Side-chain recognition between a minibinder and the phosphatase ImpM

The target is the protein phosphatase ImpM from Gammaproteobacteria, or possibly one domain of it. Its site consists of strands available for backbone pairing, flanked by helices and loops bearing both nonpolar and polar side chains.

Target sequence: MHGDFIHRNLPTSFLTPWDEWLQLYIAGSREQIGDEWLNIYLTSPIWRFALSPGVIDQYHWGGIILPSVDQVGRYYPFSIAAQLSPGINPLEFMSSNTSWFECIEELALQTLDEQYQVDELIEKIDAIESGSQLSYQKSIQNIGTDSIQINMTTAEASSGTAYSCLLDSLLTTTHNSYSVWSTQGSELITPCLLATQGLPSIDKIPAMIDGQWADSGWAQPYRMI

The binder has 88 residues, forming three helices and two strands.

Starting sequence: MLSEEEREDERRRKEALEKNGRYTYILAFPVGNLANLNLSPDEYEEFLEMMKERWEEQLERNPNDKQARYRYEAFKKLLEEHKKRRAQ

Predicted structure:
Amino acid sequence: MHGDFIHRNLPTSFLTPWDEWLQLYIAGSREQIGDEWLNIYLTSPIWRFALSPGVIDQYHWGGIILPSVDQVGRYYPFSIAAQLSPGINPLEFMSSNTSWFECIEELALQTLDEQYQVDELIEKIDAIESGSQLSYQKSIQNIGTDSIQINMTTAEASSGTAYSCLLDSLLTTTHNSYSVWSTQGSELITPCLLATQGLPSIDKIPAMIDGQWADSGWAQPYRMI
Amino acid sequence: MLSEEEREDERRRKEALEKNGRYTYILAFPVGNLANLNLSPDEYEEFLEMMKERWEEQLERNPNDKQARYRYEAFKKLLEEHKKRRAQ
Repeated sequence: MHGDFIHRNLPTSFLTPWDEWLQLYIAGSREQIGDEWLNIYLTSPIWRFALSPGVIDQYHWGGIILPSVDQVGRYYPFSIAAQLSPGINPLEFMSSNTSWFECIEELALQTLDEQYQVDELIEKIDAIESGSQLSYQKSIQNIGTDSIQINMTTAEASSGTAYSCLLDSLLTTTHNSYSVWSTQGSELITPCLLATQGLPSIDKIPAMIDGQWADSGWAQPYRMI
Repeated sequence: MLSEEEREDERRRKEALEKNGRYTYILAFPVGNLANLNLSPDEYEEFLEMMKERWEEQLERNPNDKQARYRYEAFKKLLEEHKKRRAQ
């Protein structure tokens, strides 16, 4: 694979900026963290992500990154990324697709086996089916207001999806484009949820590896108990 | 100019988006042998022991962490295979 990107004629609109960001993920974190970087990077967590339009290109994207190396010893994360349909809410996607995320995480971890086969991974990923219809519909017409109303189907409808819709509306207004990230954690990083404008900037990335959130400028307004 | 393969991929993409709401790509260098980190056999053994221990500590803090368990078992396996190769 260097041929380095597995095959499906990836759109250049995603590939180029994603590769550039992954290089910042490696080089930026390595420069800031210093001598301990290798040990910390290779024990850093798998990150799940969802990207709103405008982060990379005009599409929604979702997937994972796994800390990895290539066959010539260069550090470069292993990524699985999916283009998502236009009506998706990135926050709801992260919360309602746990089975898909678990499947692709498990497949990504198989690359730690010295005998893994890339073509088998592709086949297994292609076999993962959703089948789910969205329980919400996004409107294009009503953007950028301080007063938001969301129709509910019943008085007892799940508020989790409605709050995700509300939050997507607010983040779109305040950030124009945003990314959300989550992880089950690692030695240095407790399970957490991140949201930021665009992709995490070079000064924000080191905390995704070493867990020093405040040093990298992340706000920490809540802690789950 | 689109090749026949590119046209077929575009059809698969549209079909997947309609059926599943997504079309998935893998964006990776091949994950290589970690010995390619230019480590001596002794250094690589120490590295694998350290990785195994760090994931084991994470499992002690959270025994239900499936990813930590998989990574612990993977490094344990790599360490065992490395020791076998050195014993030959």

All structures and outcomes here come from computation, not measurement. Each trial mutates the binder and is compared with the parent, meaning the best design so far.

1. With aspartate 9 changed to glutamate, engagement with the target likely remains steady. Asp9, in the first helix, only grazes target Arg8 and Asn9, and the longer glutamate finds no lasting partner. The position appears peripheral, and the parent is kept.

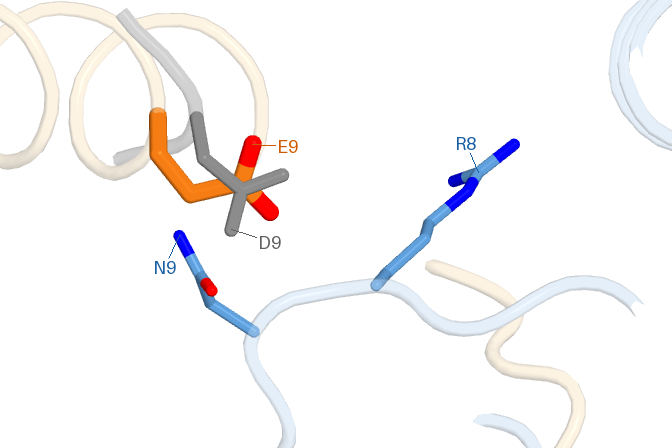
Aspartate 9 to glutamate near target Arg8 and Asn9, with the old side chain gray, the new one orange and target residues blue. Throughout, dashed lines are the polar contacts of just the one model drawn; the text follows the consensus of the predictions, so the two can differ.

2. The binder is modified through asparagine 36 to serine and phenylalanine 47 to histidine, and its predicted affinity holds steady. Serine preserves the loop's hydrogen bond to the backbone of target Gln71. In the second helix, the more polar histidine largely gives up Phe47's packing against target Leu42. Neither mutation is retained.

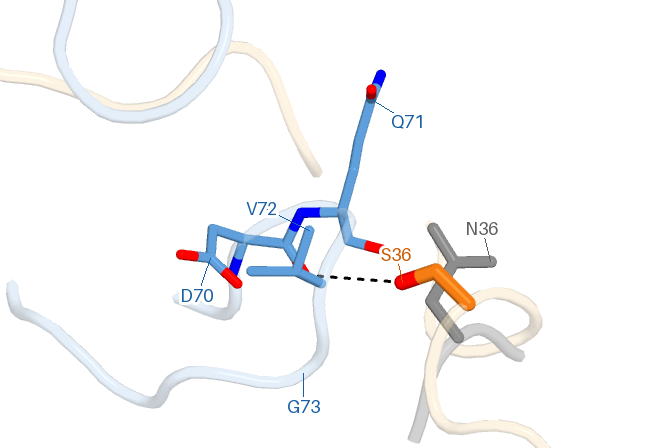
Asparagine 36 to serine beside target Asp70, Gln71, Val72 and Gly73.

3. When isoleucine 26 to leucine is introduced into the parent, modelled binding holds steady. This first-strand residue still lies against target Phe78, Ile122 and Ile125, while exchanging Leu121 for Ile80. The hydrophobic patch seems to accept either isomer, and isoleucine stays.

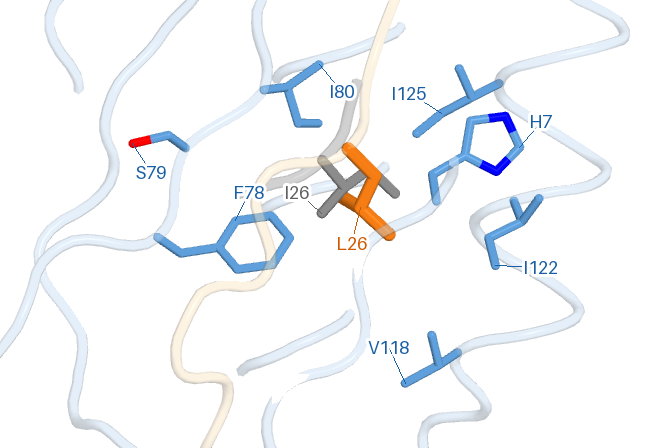
Isoleucine 26 to leucine among target Phe78, Ile80, Ile122 and Ile125.

4. Benchmarked against the parent, the glutamine 67 to isoleucine variant ranks far lower for predicted binding. Gln67, in the third helix, rests against target Ile46 and Leu109, whereas the variant cannot be placed reliably and is dropped. Although these neighbors are nonpolar, the space may suit a slender, flexible amide better than a branched hydrocarbon.

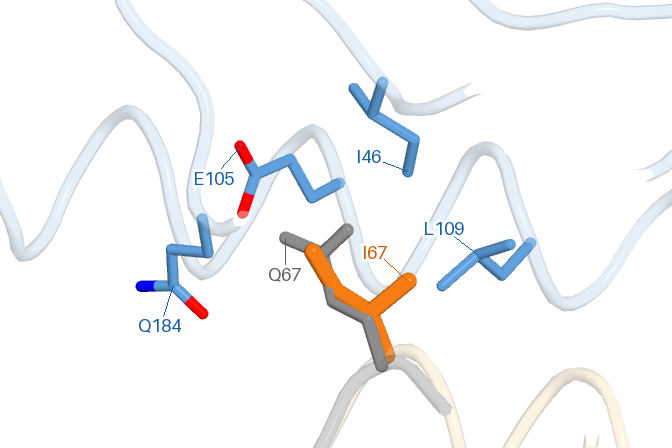
Glutamine 67 to isoleucine near target Ile46, Glu105 and Leu109.

5. The methionine 51 to threonine variant's engagement with the target likely remains steady. Met51, in the second helix, touches target Leu42 and Thr43. Threonine keeps the latter contact and hydrogen-bonds to target Asn39, while binder Arg54 loses its hydrogen bond to target Thr43. Gains and losses may cancel, and the parent stands.

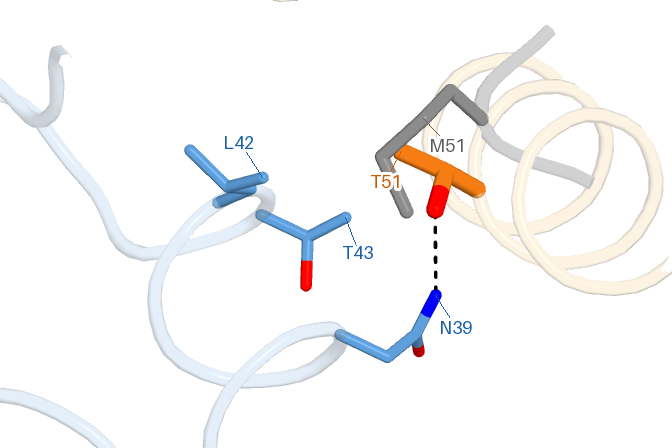
Methionine 51 to threonine beside target Asn39, Leu42 and Thr43.

6. The binder is altered through arginine 22 to tryptophan and asparagine 36 to tyrosine, and its predicted affinity falls. On the first strand, tryptophan keeps arginine's contacts with target Ala82 and Trp100 and adds Leu84, Phe93, Asn97 and Ser130. Tyrosine leans on target Gln71 but forfeits the hydrogen bond to its backbone. Broader contact is thus no guarantee of improvement, although either mutation could be responsible. Both are discarded.

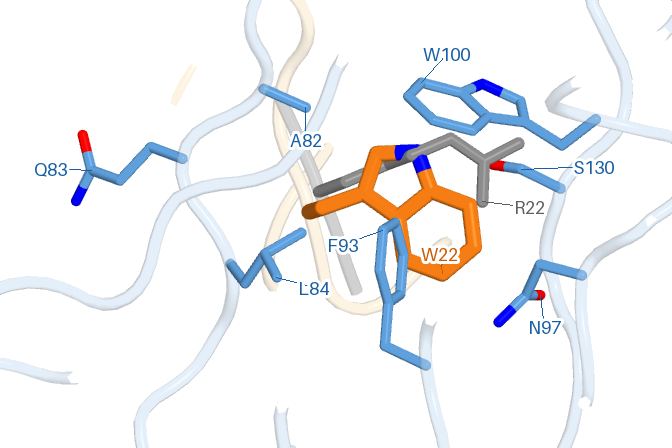
Arginine 22 to tryptophan among target Ala82, Leu84, Phe93 and Trp100.

7. When glutamine 67 to arginine and arginine 85 to alanine enter the parent, predicted binding declines sharply. No dependable arrangement emerges, and the pair is dropped. Both lie in the third helix, where Arg85 has no stable target contact. Given trial 4, suspicion falls on position 67, where a charge would meet nonpolar target Ile46 and Leu109.

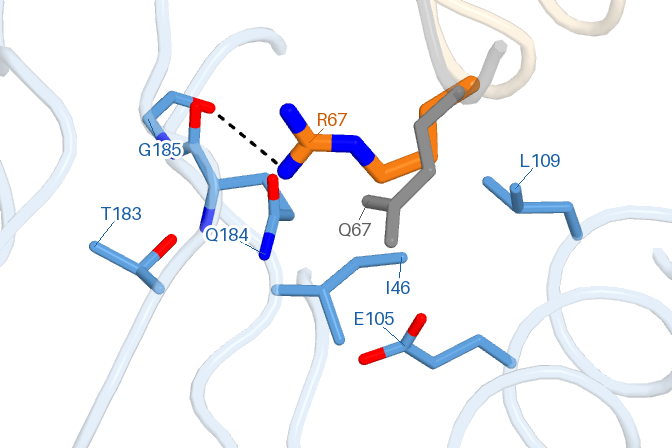
Glutamine 67 to arginine near target Ile46, Glu105 and Leu109.

8. Compared with the parent, the variant carrying leucine 27 to phenylalanine and arginine 71 to methionine ranks far higher for predicted binding. Position 27, on the first strand, keeps its backbone pairing with target Ser79, while its side chain moves from target Phe5 to Leu10, Trp18 and Ser79. In the third helix, Arg71 lies against target Leu112, whereas Met71 merely brushes target Leu42. The ring may fill a hydrophobic recess, and removing a charge from nonpolar surroundings may also help, but the effects cannot be separated. This variant becomes the parent.

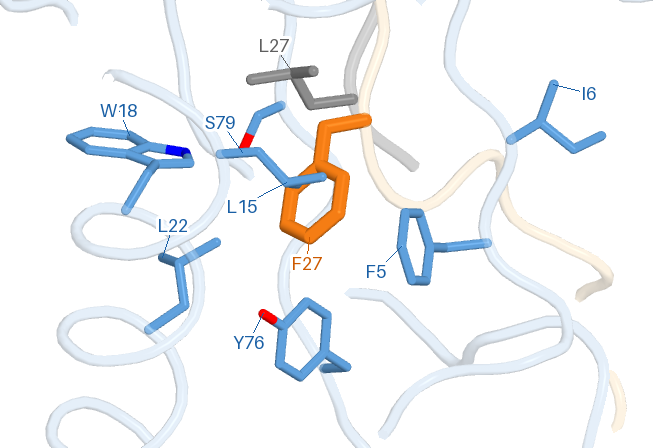
Leucine 27 to phenylalanine among target Phe5, Leu15, Trp18 and Ser79.

9. With tryptophan 55 changed to phenylalanine, engagement with the target likely intensifies. Trp55, in the second helix, meets target Leu42 and Thr43, and the smaller ring meets only Thr43. That local loss does not explain the gain. The binder may settle differently, since its Arg13 now hydrogen-bonds to target Gln83 and its Ile26 pairs with the backbone of target His7. The mutation is carried forward.

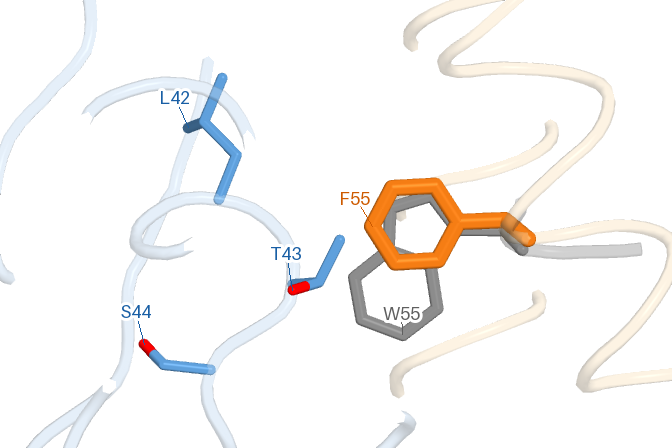
Tryptophan 55 to phenylalanine beside target Leu42, Thr43 and Ser44.

10. The binder receives arginine 22 to tyrosine and proline 30 to leucine, and its computed affinity falls steeply. In the parent, Arg22 contacts target Leu84, Trp100 and Ser130, and Pro30 touches target Gly3. The variant has no trustworthy placement and is set aside. A ring at position 22 may fit poorly, or losing proline may loosen the loop between the strands.

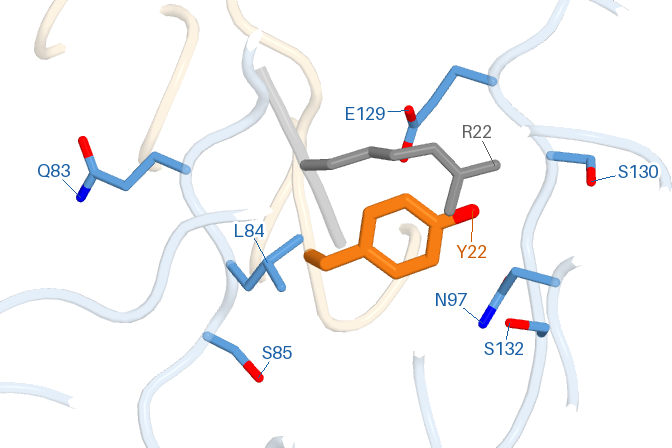
Arginine 22 to tyrosine near target Leu84, Asn97 and Ser130.

11. When aspartate 9 to asparagine is introduced, predicted binding holds steady. The parent's aspartate now touches target Asn9, which the neutral amide only skims. As trial 1 also suggests, little seems to depend on this first-helix side chain, and the parent remains.

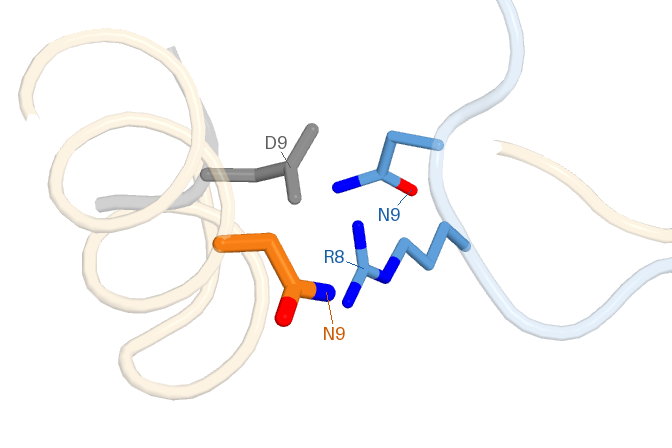
Aspartate 9 to asparagine beside target Arg8 and Asn9.

12. Set against the parent, the variant with arginine 13 to glutamine and tyrosine 70 to glutamine ranks far lower for predicted binding. Arg13, in the first helix, hydrogen-bonds to target Gln83. Tyr70, in the third, covers target Leu109 and Leu112 and hydrogen-bonds to the backbone of target Val69. Glutamine has neither arginine's reach nor tyrosine's flat surface, but without a reliable model of the variant the cause stays uncertain. Neither mutation is kept.

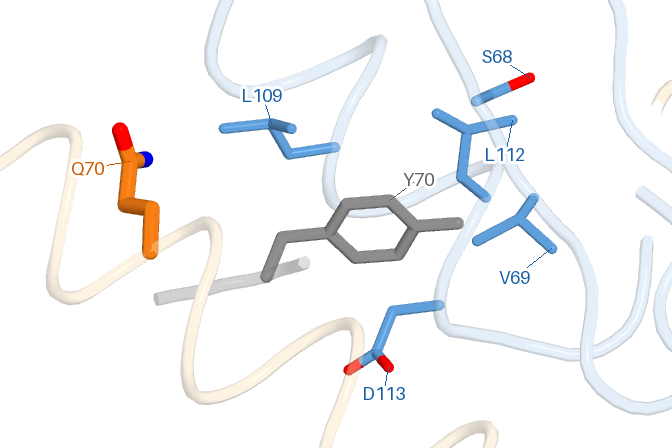
Tyrosine 70 to glutamine, overlaid on the parent's pose, near target Val69, Leu109 and Leu112.

13. The phenylalanine 29 to arginine variant's engagement with the target likely intensifies. In the loop between the strands, Phe29 rests on target Leu15 and Leu22. Arginine instead touches target Asp4 and forms a salt bridge with target Asp19, while binder Phe27 takes over both leucines. The gain plausibly comes from pairing charges while keeping the nonpolar patch covered. This is the new parent.

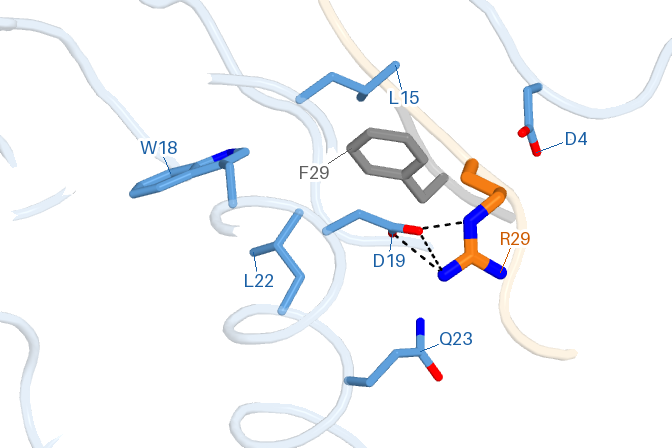
Phenylalanine 29 to arginine among target Asp4, Leu15, Asp19 and Leu22.

14. The first strand is modified through tyrosine 25 to lysine and alanine 28 to leucine, and expected affinity falls. Lysine retains contact with target Trp61 and backbone pairing with Ala81, but loses the ring's packing against target Arg8, Leu10 and Pro11. Leucine adds target His2 but lacks alanine's backbone hydrogen bond with target Phe5. Either loss could matter, and the parent is retained.

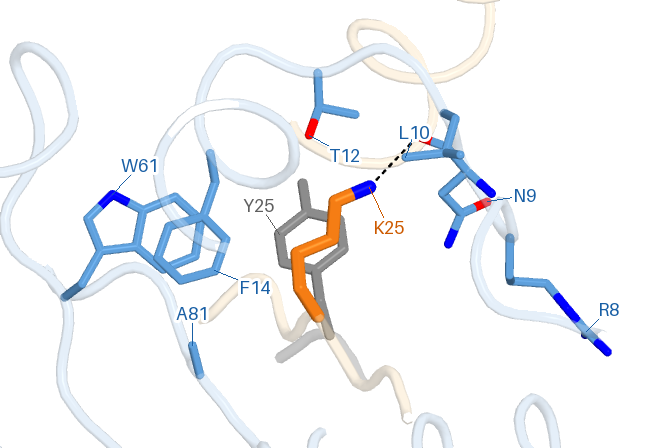
Tyrosine 25 to lysine near target Arg8, Leu10, Trp61 and Ala81.

15. When valine 31 to leucine and phenylalanine 75 to glycine are introduced, modelled binding declines. On the second strand, leucine preserves backbone pairing with target Tyr75 and contact with target Ile26, but shifts from target Tyr75 and Pro77 toward Leu22 and Gln23. Glycine removes Phe75's packing against target Leu42 and Val69 and may destabilize the third helix. Their separate costs are unknown, and both are dropped.

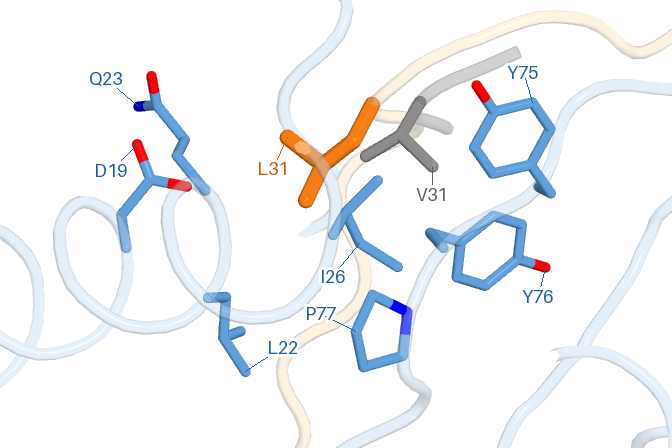
Valine 31 to leucine among target Leu22, Gln23, Ile26, Tyr75 and Pro77.

16. Benchmarked against the parent, the variant with lysine 66 to asparagine and glutamine 67 to tyrosine ranks lower for predicted binding. Asparagine abolishes a salt bridge from the third helix to target Glu106. Tyrosine still meets target Ile46 and Leu109, but hydrogen-bonds to the target backbone at Pro67 instead of Ser44. Lost charge, added bulk or both may be responsible, and the parent stays.

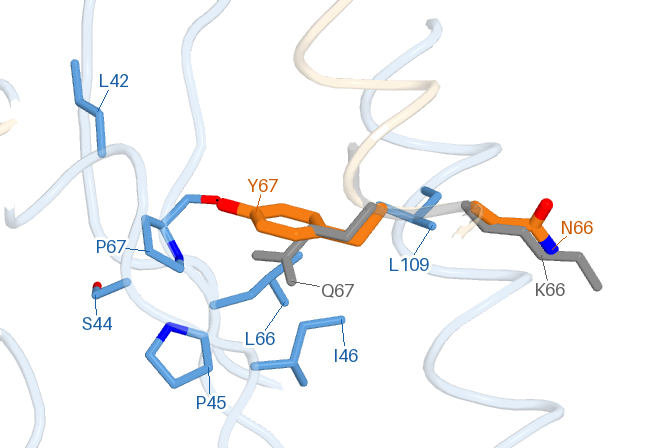
Glutamine 67 to tyrosine and lysine 66 to asparagine, with target Ser44, Ile46, Pro67 and Leu109.

17. With asparagine 33 changed to aspartate, engagement with the target likely remains steady. Both side chains lie against target Arg74 from the second strand. No salt bridge appears, which may be why the opposite charge brings no benefit. Asparagine is kept.

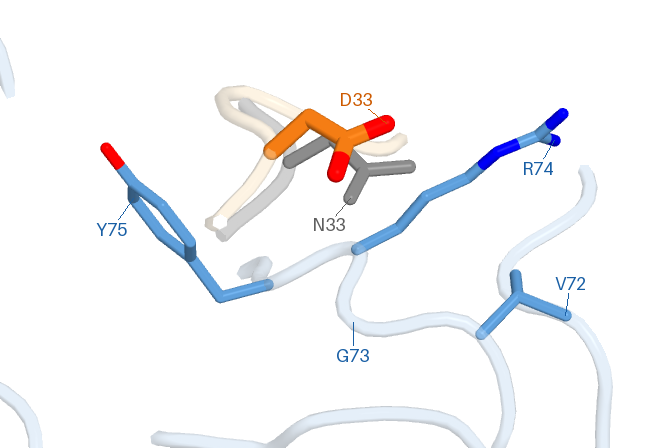
Asparagine 33 to aspartate beside target Gly73, Arg74 and Tyr75.

The best design overall comes from trial 13 and combines leucine 27 to phenylalanine, phenylalanine 29 to arginine, tryptophan 55 to phenylalanine and arginine 71 to methionine. It ranks far above the start for predicted binding, and its interface is modelled with confidence.

Final sequence: MLSEEEREDERRRKEALEKNGRYTYIFARPVGNLANLNLSPDEYEEFLEMMKERFEEQLERNPNDKQARYMYEAFKKLLEEHKKRRAQ

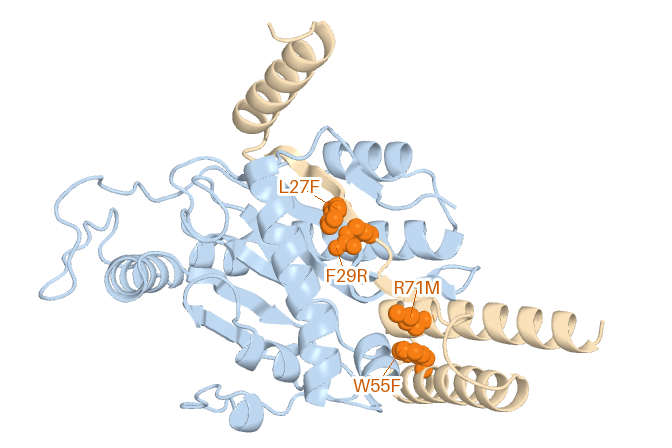
The final complex, with the target pale blue, the binder pale orange and side chains that differ from the start as orange spheres.

The predictions favor a binder whose strands pair with the target's backbone and cover the adjoining nonpolar surface. This calls for an aromatic Tyr25 against target Leu10 and Trp61, isoleucine or leucine at position 26, and Phe27 against target Leu15 and Leu22, although Phe27 is supported only jointly with Met71. Arginine is preferred to phenylalanine at position 29, opposite target Asp19, and compact Ala28, Pro30 and Val31 are safest left in place.

On the binder's helices, the predictions favor phenylalanine over tryptophan at position 55 and glutamine at 67, where every variant tried fares worse. Paired mutations argue more tentatively for keeping basic Arg13 and Lys66 and aromatic Tyr70 and Phe75, and for avoiding aromatic residues at strand position 22. Binder positions 9, 33 and 51 tolerate the changes tried. Added bulk and extra contacts alone do not ensure stronger predicted binding.